Target, a JAB domain-containing protein from the TACK group: MIIIDPCVFEAMQEFAKNSHPHEVIVLLRGEKDGDDILVTDFLLPPFGLGGQGFASFPSHMLPIDFTIMGTAHSHPSGVLRPSTGDLHNFYGRIMMIIGPPYDEPNVAAYRKNGKRVSVKLANPQQ

Starting nanobody, numbered sequentially along the chain: QVQLVESGGGLVQAGGSLRLSCAASGSLPRHSIMGWYRQAPGKQRELVAAIDTFHSTYYADSVKGRFTLSRDNAKNTVYLQMNSLKPEDTAVYYCNVINRKSYWGQGTQVTVSS

Predicted structure:
């Protein structure tokens, strides 16, 4: 299961909303907790590029950082399933996909093999 | 409530440079993103550059290598250095701060003559 800080999730949605209909991609920072992944922050990818129809970053130039759990990117179409290209460019442990409407928890997440992973918003006090 | 004060726009010849500034009032949380968007007449607003509190930057492909975004966390201010300007860069540039929600500046005109 992926457990994400609501403030982090809302900020990611706002970034995607501001860039709509262009895609954005960010790095997810957090830690493993057994089979769970806790997402406590996100980072703009170093040398990140936003373009029409795809967002990217040079993953081969990133230093090794065990706090990076994976990526999140937006699908302006609202389709929360990964494309073939998304799976080919998979980075880290998880791939999170968000889509409109960006004021609802419209999110899905996947492992590298394409298997879906449940996402939960953390309680602020827990 | 966040208020944004933008400055630095204007008219410049192609190949020239401009530096935009945007200062945010109030305190910003650790997760804040500051940046610039632009809108040309008849076009959709587009991301130009964004920077987080850790100084990681994100650029539109059309401006990479020409524009540099930097952030002063103590002043809650971002600076966009725009070099090698092209007529295609002509737009109203809007400062943006994300603090769970978006806050927008009123915009500053950048005009690049050929």
């Amino acid at each position: 299961m992926i457990i994400i800080d609501p403030c982090v999730f809302e900020a990611m949605q706002e970034f995607a909303k501001n860039s709509h209909p262009h895609e954005v991609i960010v790095l997810l920072r957090g830690e493993k907790d057994g089979d769970d992944i806790l997402v406590t922050d996100f980072l703009l990818p170093p040398f990140g590029l936003g373009g029409q129809g795809f967002a990217s970053f040079p993953s081969h130039m990133l230093p090794i950082d065990f706090t990076i759990m994976g990526t999140a990117h937006s699908h302006p179409s609202g389709v929360l399933r990964p494309s073939t290209g998304d799976l080919h460019n998979f980075y880290g442990r998880i791939m999170m996909i968000i889509g409109p409407p960006y004021d609802e928890p419209n999110v899905a997440a996947y492992r590298k093999n394409g298997k879906r992973v449940s996402v939960k918003l953390a309680n602020p006090q827990q | 409530q966040v208020q944004l004060v933008e400055s630095g726009g204007g008219l410049v010849q192609a190949g020239g440079s401009l530096r935009l500034s945007c200062a945010a009032s109030g305190s910003l949380p650790r997760h804040s993103i500051m940046g610039w968007y632009r809108q040309a007449p008849g076009k959709q607003r587009e991301l130009v550059a964004a920077i987080d509190t850790f100084h990681s930057t994100y650029y539109a492909d059309s401006v990479k290598g020409r524009f540099t975004l930097s952030r002063d966390n103590a002043k809650n201010t971002v600076y966009l250095q725009m070099n090698s300007l092209k007529p295609e860069d002509t737009a109203v540039y809007y400062c943006n701060v994300i603090n769970r929600k978006s806050y927008w500046g009123q915009g500053t005109q950048v005009t690049v003559s050929s």

Every structure and binding effect described here was predicted by computer rather than measured.

## Mutant 1

The first substitution put valine in place of the binder's Thr57, a CDR2 residue that only grazed target Pro45 through Gly48. The complex was predicted to be more tightly bound, and this mutant became the reference. Val57 merely brushed target Pro45 and Pro46, so the contacts did not explain the gain.

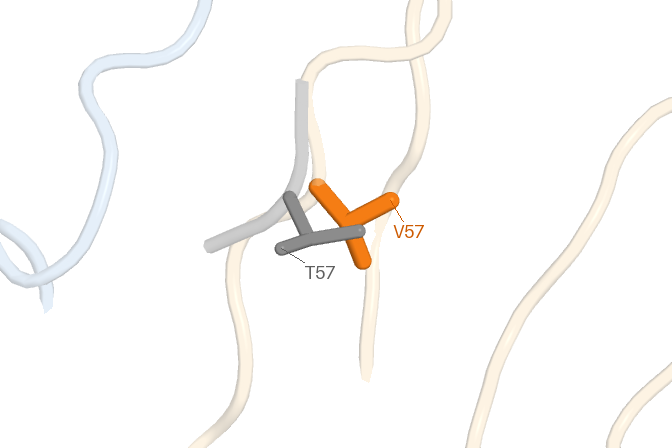
Valine in place of Thr57, with the old side chain gray and the new one orange; target residues, blue elsewhere, are too distant to appear. Dashes in these pictures mark polar contacts in a single prediction; a bond that most other predictions lack is treated as absent in the text.

## Mutant 2

This mutant had phenylalanine in place of Ile33 (CDR1) and valine in place of Ser56 (CDR2). Ile33 had rested against target Phe42 and Leu44, while Ser56 had hydrogen-bonded to the Leu44 backbone. Predicted binding suffered greatly, and the reference stood. Phe33 also reached target Phe15 and Val26, and Val56 reached Pro46 but lost the hydrogen bond. Crowding by the ring or the missing bond may have outweighed the added contact.

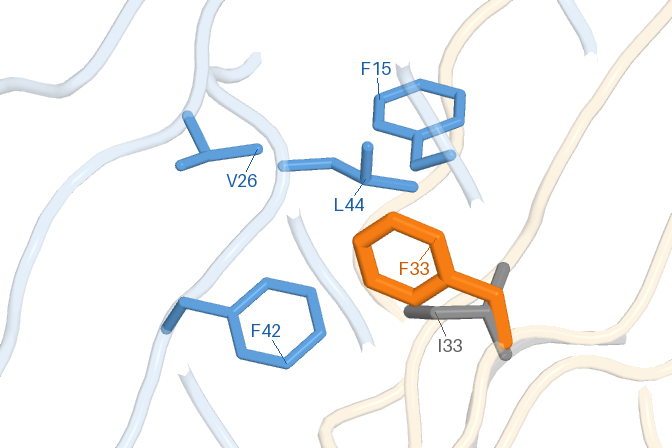
Phenylalanine in place of Ile33, with target Phe15, Val26, Phe42 and Leu44.

## Mutant 3

Two CDR2 substitutions came together: tyrosine in place of Phe54 and isoleucine in place of Tyr58. Phe54 had touched target Leu43; Tyr58 had lain against target Leu49 and Gly50, hydrogen-bonding to the Leu49 backbone. The computed affinity rose, making this the reference. Tyr54 kept Leu43 and added hydrogen bonds to target Arg29 and Asp41, while Ile58 met target Phe15, Leu44 and Gly48. Both plausibly helped, since a hydroxyl suits charged neighbors and an aliphatic chain suits a nonpolar patch.

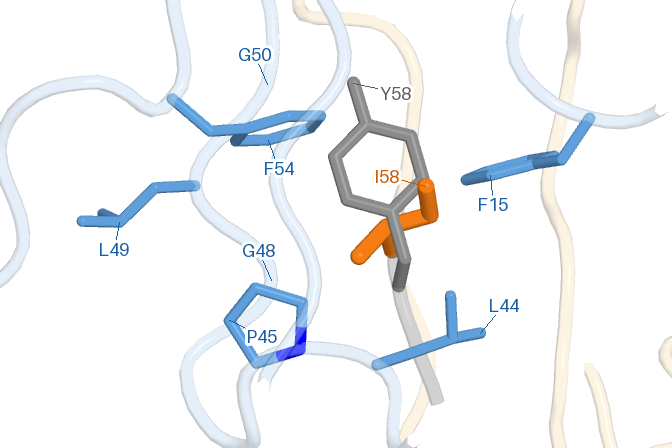
Isoleucine in place of Tyr58, with target residues including Phe15, Leu44, Gly48 and Leu49.

## Mutant 4

Next came glutamine in place of Ile51, a CDR2 residue that skimmed target Leu44, and asparagine in place of Ile58, which sat on target Phe15, Leu44 and Gly48. The modelled complex seemed far more loosely bound, and both were dropped. Gln51 stayed peripheral; Asn58 hydrogen-bonded to the target's Pro45 backbone but left Phe15. An amide may suit this greasy patch poorly, though Gln51 could also have disturbed the binder's own packing.

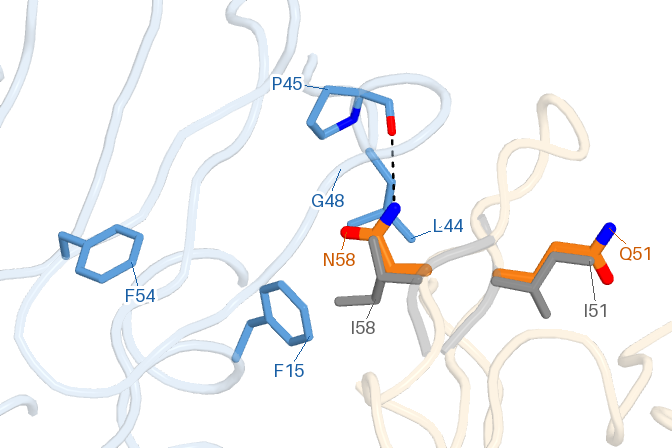
Asparagine in place of Ile58 and glutamine in place of Ile51, with target Phe15, Leu44, Pro45 and Gly48.

## Mutant 5

The binder received asparagine in place of His31 (CDR1) and arginine in place of Lys101 (CDR3). His31 had covered target Cys7, Val8 and Phe42, whereas Lys101 only grazed target Glu14. Predicted binding suffered, so neither was kept. Asn31 exchanged the ring's packing for a hydrogen bond to target Asp41, and Arg101 remained marginal. Either could have been responsible.

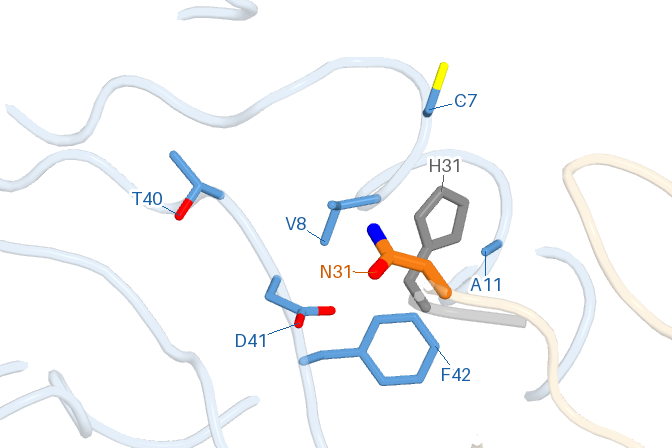
Asparagine in place of His31, with target Cys7, Val8, Asp41 and Phe42.

## Mutant 6

Here the binder had arginine in place of Tyr54, which bonded to target Arg29 and Asp41, and alanine in place of Ile58, which lay on target Phe15 and Leu44. The expected affinity fell, and the reference stood. Arg54 formed a salt bridge with Asp41 but brought its positive charge near Arg29, and Ala58 scarcely reached Leu44. Repulsion, lost packing or both were likely causes.

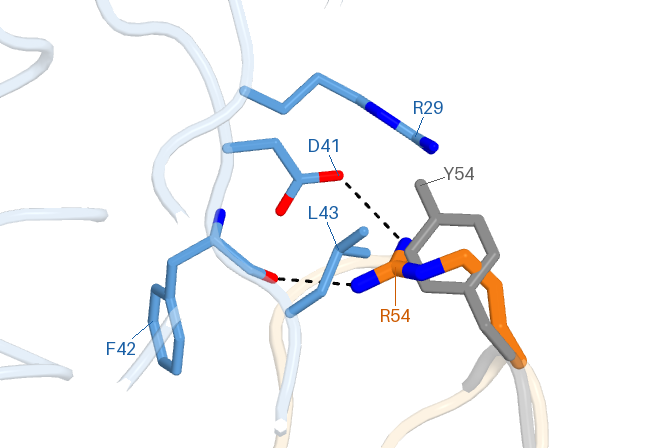
Arginine in place of Tyr54, with target Arg29, Asp41, Phe42 and Leu43.

## Mutant 7

The lone substitution was valine in place of Ile98, a CDR3 residue resting on the target's helical Ala11, Glu14 and Phe15. The complex was predicted to be about as tightly bound, and Ile98 stayed. Val98 held Ala11 and Glu14 but lost Phe15, suggesting that this last contact was dispensable.

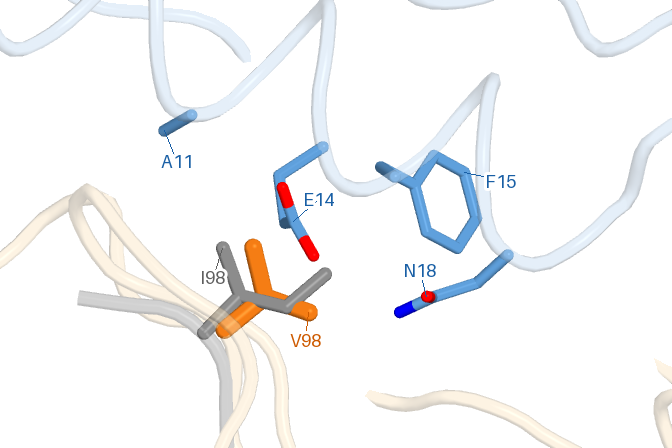
Valine in place of Ile98, with target Ala11, Glu14, Phe15 and Asn18.

## Mutant 8

This mutant carried glutamine in place of Arg30 (CDR1) and tryptophan in place of Asp52 (CDR2). Arg30 had lightly touched target Asp41, and Asp52 had hydrogen-bonded to the target's Leu44 backbone. Computed binding suffered badly, and both were discarded. Gln30 made no lasting contact. Trp52 lay on Leu43 and Leu44 without the hydrogen bond, and the binder's His31 lost its packing. Bulk probably could not replace a polar anchor, though removing Arg30's charge may also have mattered.

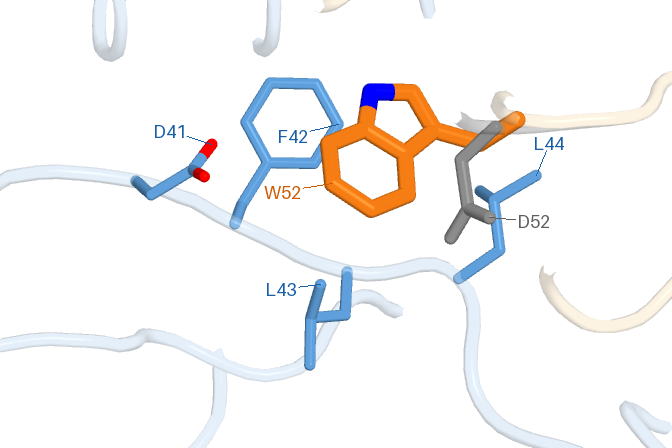
Tryptophan in place of Asp52, with target Asp41 through Leu44.

## Mutant 9

CDR3 received tryptophan in place of Asn99, which had only brushed target Cys7 and Ala11. The predicted affinity fell, leaving the reference unchanged. Trp99 found no stable partner, and the binder's His31 lost target Cys7 and Phe42. The large ring may have acted indirectly, by unsettling CDR1.

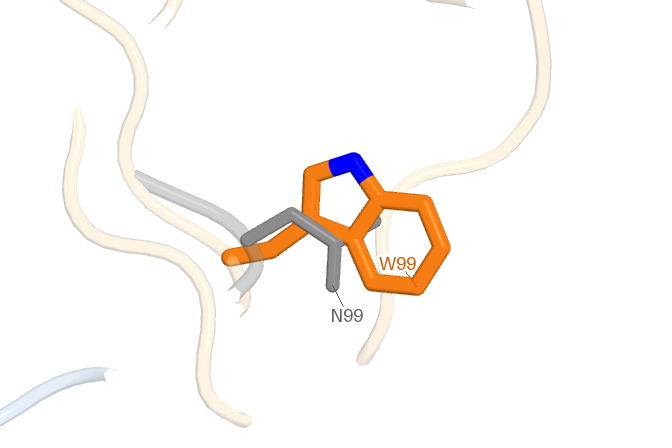
Tryptophan in place of Asn99, with no target residue near enough to show.

## Mutant 10

The binder had histidine in place of Tyr54, the partner of target Arg29, Asp41 and Leu43. The modelled complex seemed more loosely bound, so tyrosine stayed. His54 still hydrogen-bonded to Asp41 and touched Leu43, but missed Arg29. Tyrosine's longer reach, with a hydroxyl that can both donate and accept hydrogen bonds, probably serves this charged pair better.

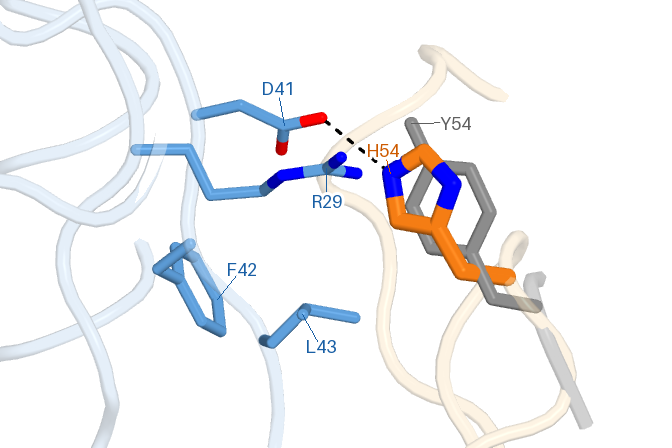
Histidine in place of Tyr54, with target Arg29, Asp41, Phe42 and Leu43.

## Mutant 11

The substitutions were asparagine in place of Ser56, which by then simply leaned on target Leu44, and threonine in place of Asn99, at the fringe of target Cys7 and Ala11. Predicted binding improved, and this became the reference. Both new residues touched the same partners as before, leaving the gain unexplained and neither individually credited.

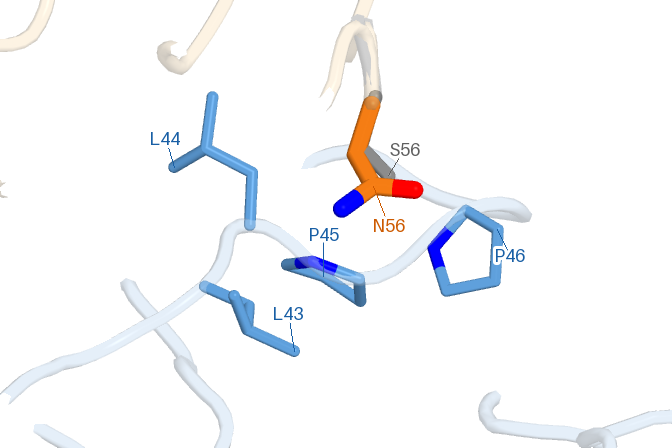
Asparagine in place of Ser56, with target Leu43 through Pro46.

## Mutant 12

This mutant combined alanine in place of Asp52, which bonded to the target's Leu44 backbone, with valine in place of Ile58, which touched target Phe15 and Leu44. The computed affinity fell sharply, and the reference stood. Ala52 still touched Leu44 but could not make the hydrogen bond, and Val58 traded Phe15 for Gly48. As in mutant 8, the missing bond was a likely cause.

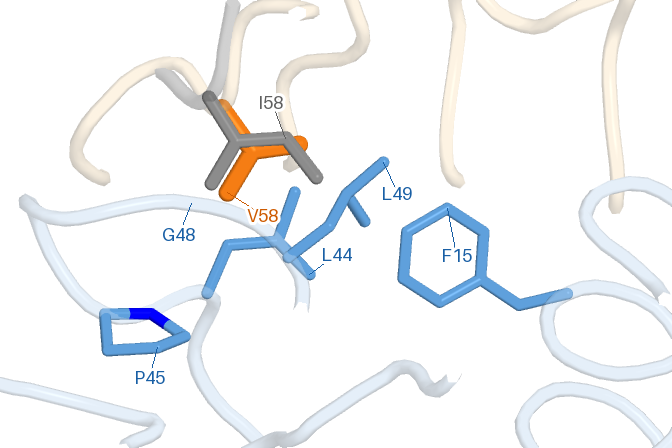
Valine in place of Ile58, with target Phe15, Leu44, Pro45, Gly48 and Leu49.

## Mutant 13

Two substitutions returned in a new pairing: phenylalanine in place of Ile33, then touching target Phe42, and arginine in place of Lys101, at the edge of target Glu14. The complex was predicted to be more loosely bound, and neither was retained. Phe33 again added target Phe15, Val26 and Leu44, while the binder's His31 lost target Val8 and its Ser102 lost packing against Glu14. The ring may have displaced neighbors, but Arg101, still marginal, had now also appeared in two setbacks.

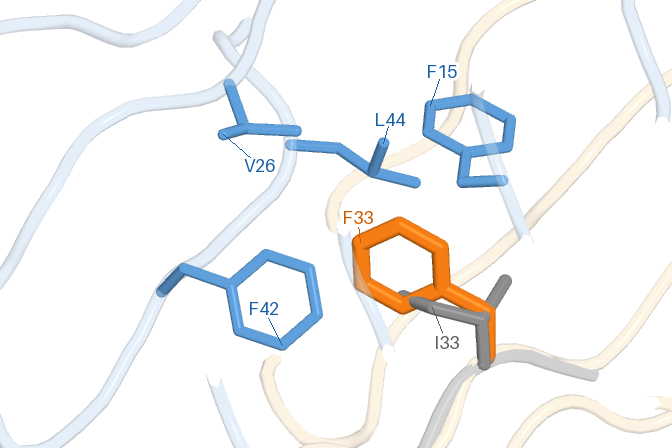
Phenylalanine in place of Ile33, with target Phe15, Val26, Phe42 and Leu44.

## Mutant 14

CDR3 took leucine in place of Thr99, which skimmed target Cys7 and Ala11, and glutamine in place of Ser102, which hydrogen-bonded to target Glu14 and Asn18. Modelled binding suffered greatly, and both were dropped. Leu99 remained peripheral, while Gln102 kept Asn18 but lost Glu14. Serine's short side chain probably fits this spot better, although bulk at position 99 could have contributed.

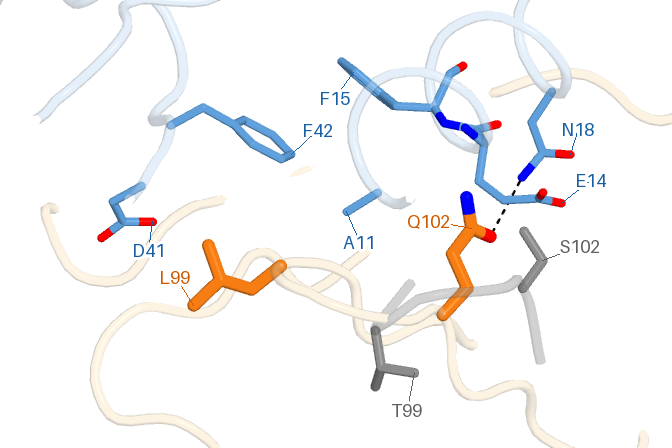
Glutamine in place of Ser102 and leucine in place of Thr99, with target residues including Ala11, Glu14 and Asn18.

## Mutant 15

Valine in place of Ile58, which lay on target Phe15 and Leu44, was now tried alone. The expected affinity stayed about where it was, and Ile58 remained. Val58 kept only Leu44, which apparently sufficed. That pointed to Ala52 as the main problem in mutant 12.

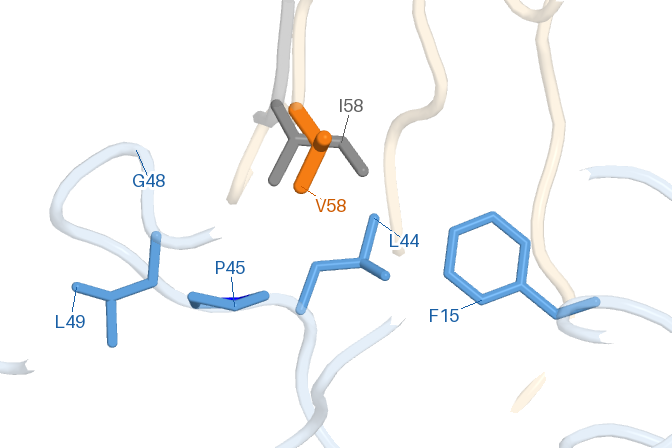
Valine in place of Ile58, with target Phe15, Leu44, Pro45, Gly48 and Leu49.

## Mutant 16

The binder had leucine in place of Val57, which grazed target Pro45, and serine in place of Ile98, which rested on target Ala11, Glu14 and Phe15. The modelled complex seemed more loosely bound, so the reference stood. Leu57 stayed marginal, Ser98 hardly reached the helix, and the binder's Ile58 lost target Leu44. Since valine was tolerated at 98, serine may have been too small or polar, though Leu57 may share the blame.

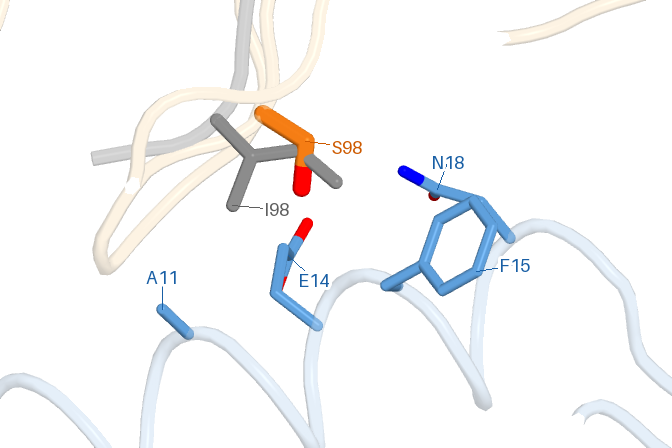
Serine in place of Ile98, with target Ala11, Glu14, Phe15 and Asn18.

## Mutant 17

CDR1 carried asparagine in place of His31, which covered target Cys7, Val8 and Phe42, and leucine in place of Ile33, which touched Phe42. Predicted binding was essentially unaffected, and the reference was kept. Asn31 touched only Phe42, while Leu33 spanned target Phe15, Phe42 and Leu44. Leucine may have offset the lost packing, or Asn31 was harmless and Arg101 had hurt mutant 5.

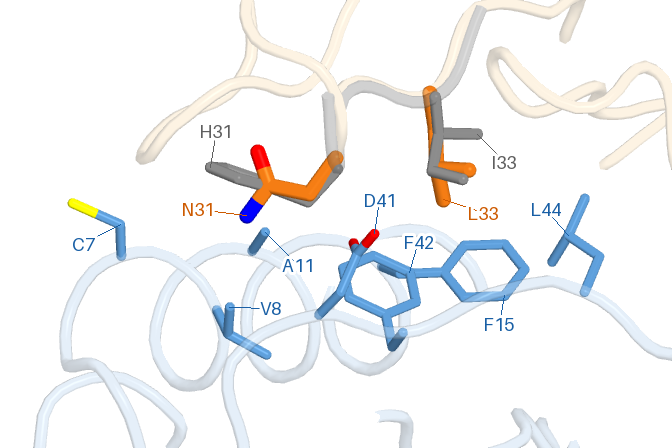
Asparagine in place of His31 and leucine in place of Ile33, with target Cys7, Val8, Phe15, Phe42 and Leu44.

## What the predictions favor

The best design was mutant 11, carrying Tyr54, Asn56, Val57, Ile58 and Thr99. Its interface was modelled with confidence, and it was predicted to bind far better than the starting nanobody.

Final sequence: QVQLVESGGGLVQAGGSLRLSCAASGSLPRHSIMGWYRQAPGKQRELVAAIDTYHNVIYADSVKGRFTLSRDNAKNTVYLQMNSLKPEDTAVYYCNVITRKSYWGQGTQVTVSS

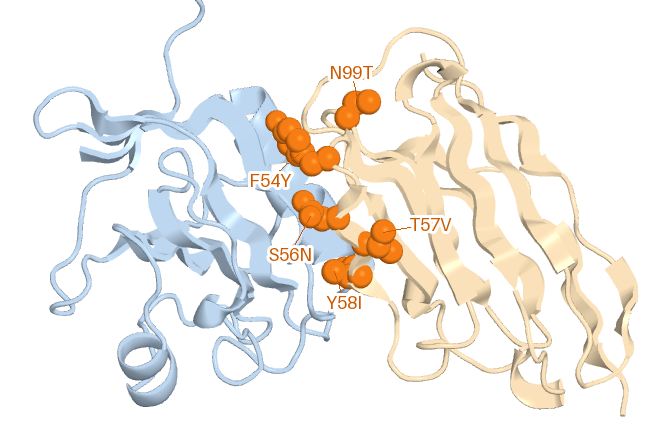
The whole final complex, with the target pale blue, the binder pale orange and the substituted side chains as orange spheres.

Along the target's strands and loop, the predictions favor three binder features: aspartate at 52 to bond with the Leu44 backbone, tyrosine at 54 to bridge Arg29 and Asp41, and isoleucine or valine at 58 against Leu44. Along the target's helix, they favor isoleucine or valine at 98 and a small polar serine at 102 for Glu14 and Asn18.

In CDR1, the modelled interface also drew on Arg30 pairing with target Asp41, and on His31 and an aliphatic residue at 33 covering target Phe42. The binder's Arg100 paired with target Glu10, and its Tyr37 and Trp104 met target Asn18, but those three were never varied.

The predictions argue against histidine at binder position 54, tryptophan at 99 and loss of Asp52. Less certainly, because these came in pairs, they disfavor phenylalanine at 33, arginine at 54 or 101, glutamine at 102, and tiny or polar residues at 58 and 98. Touching more of the target did not by itself improve predicted binding.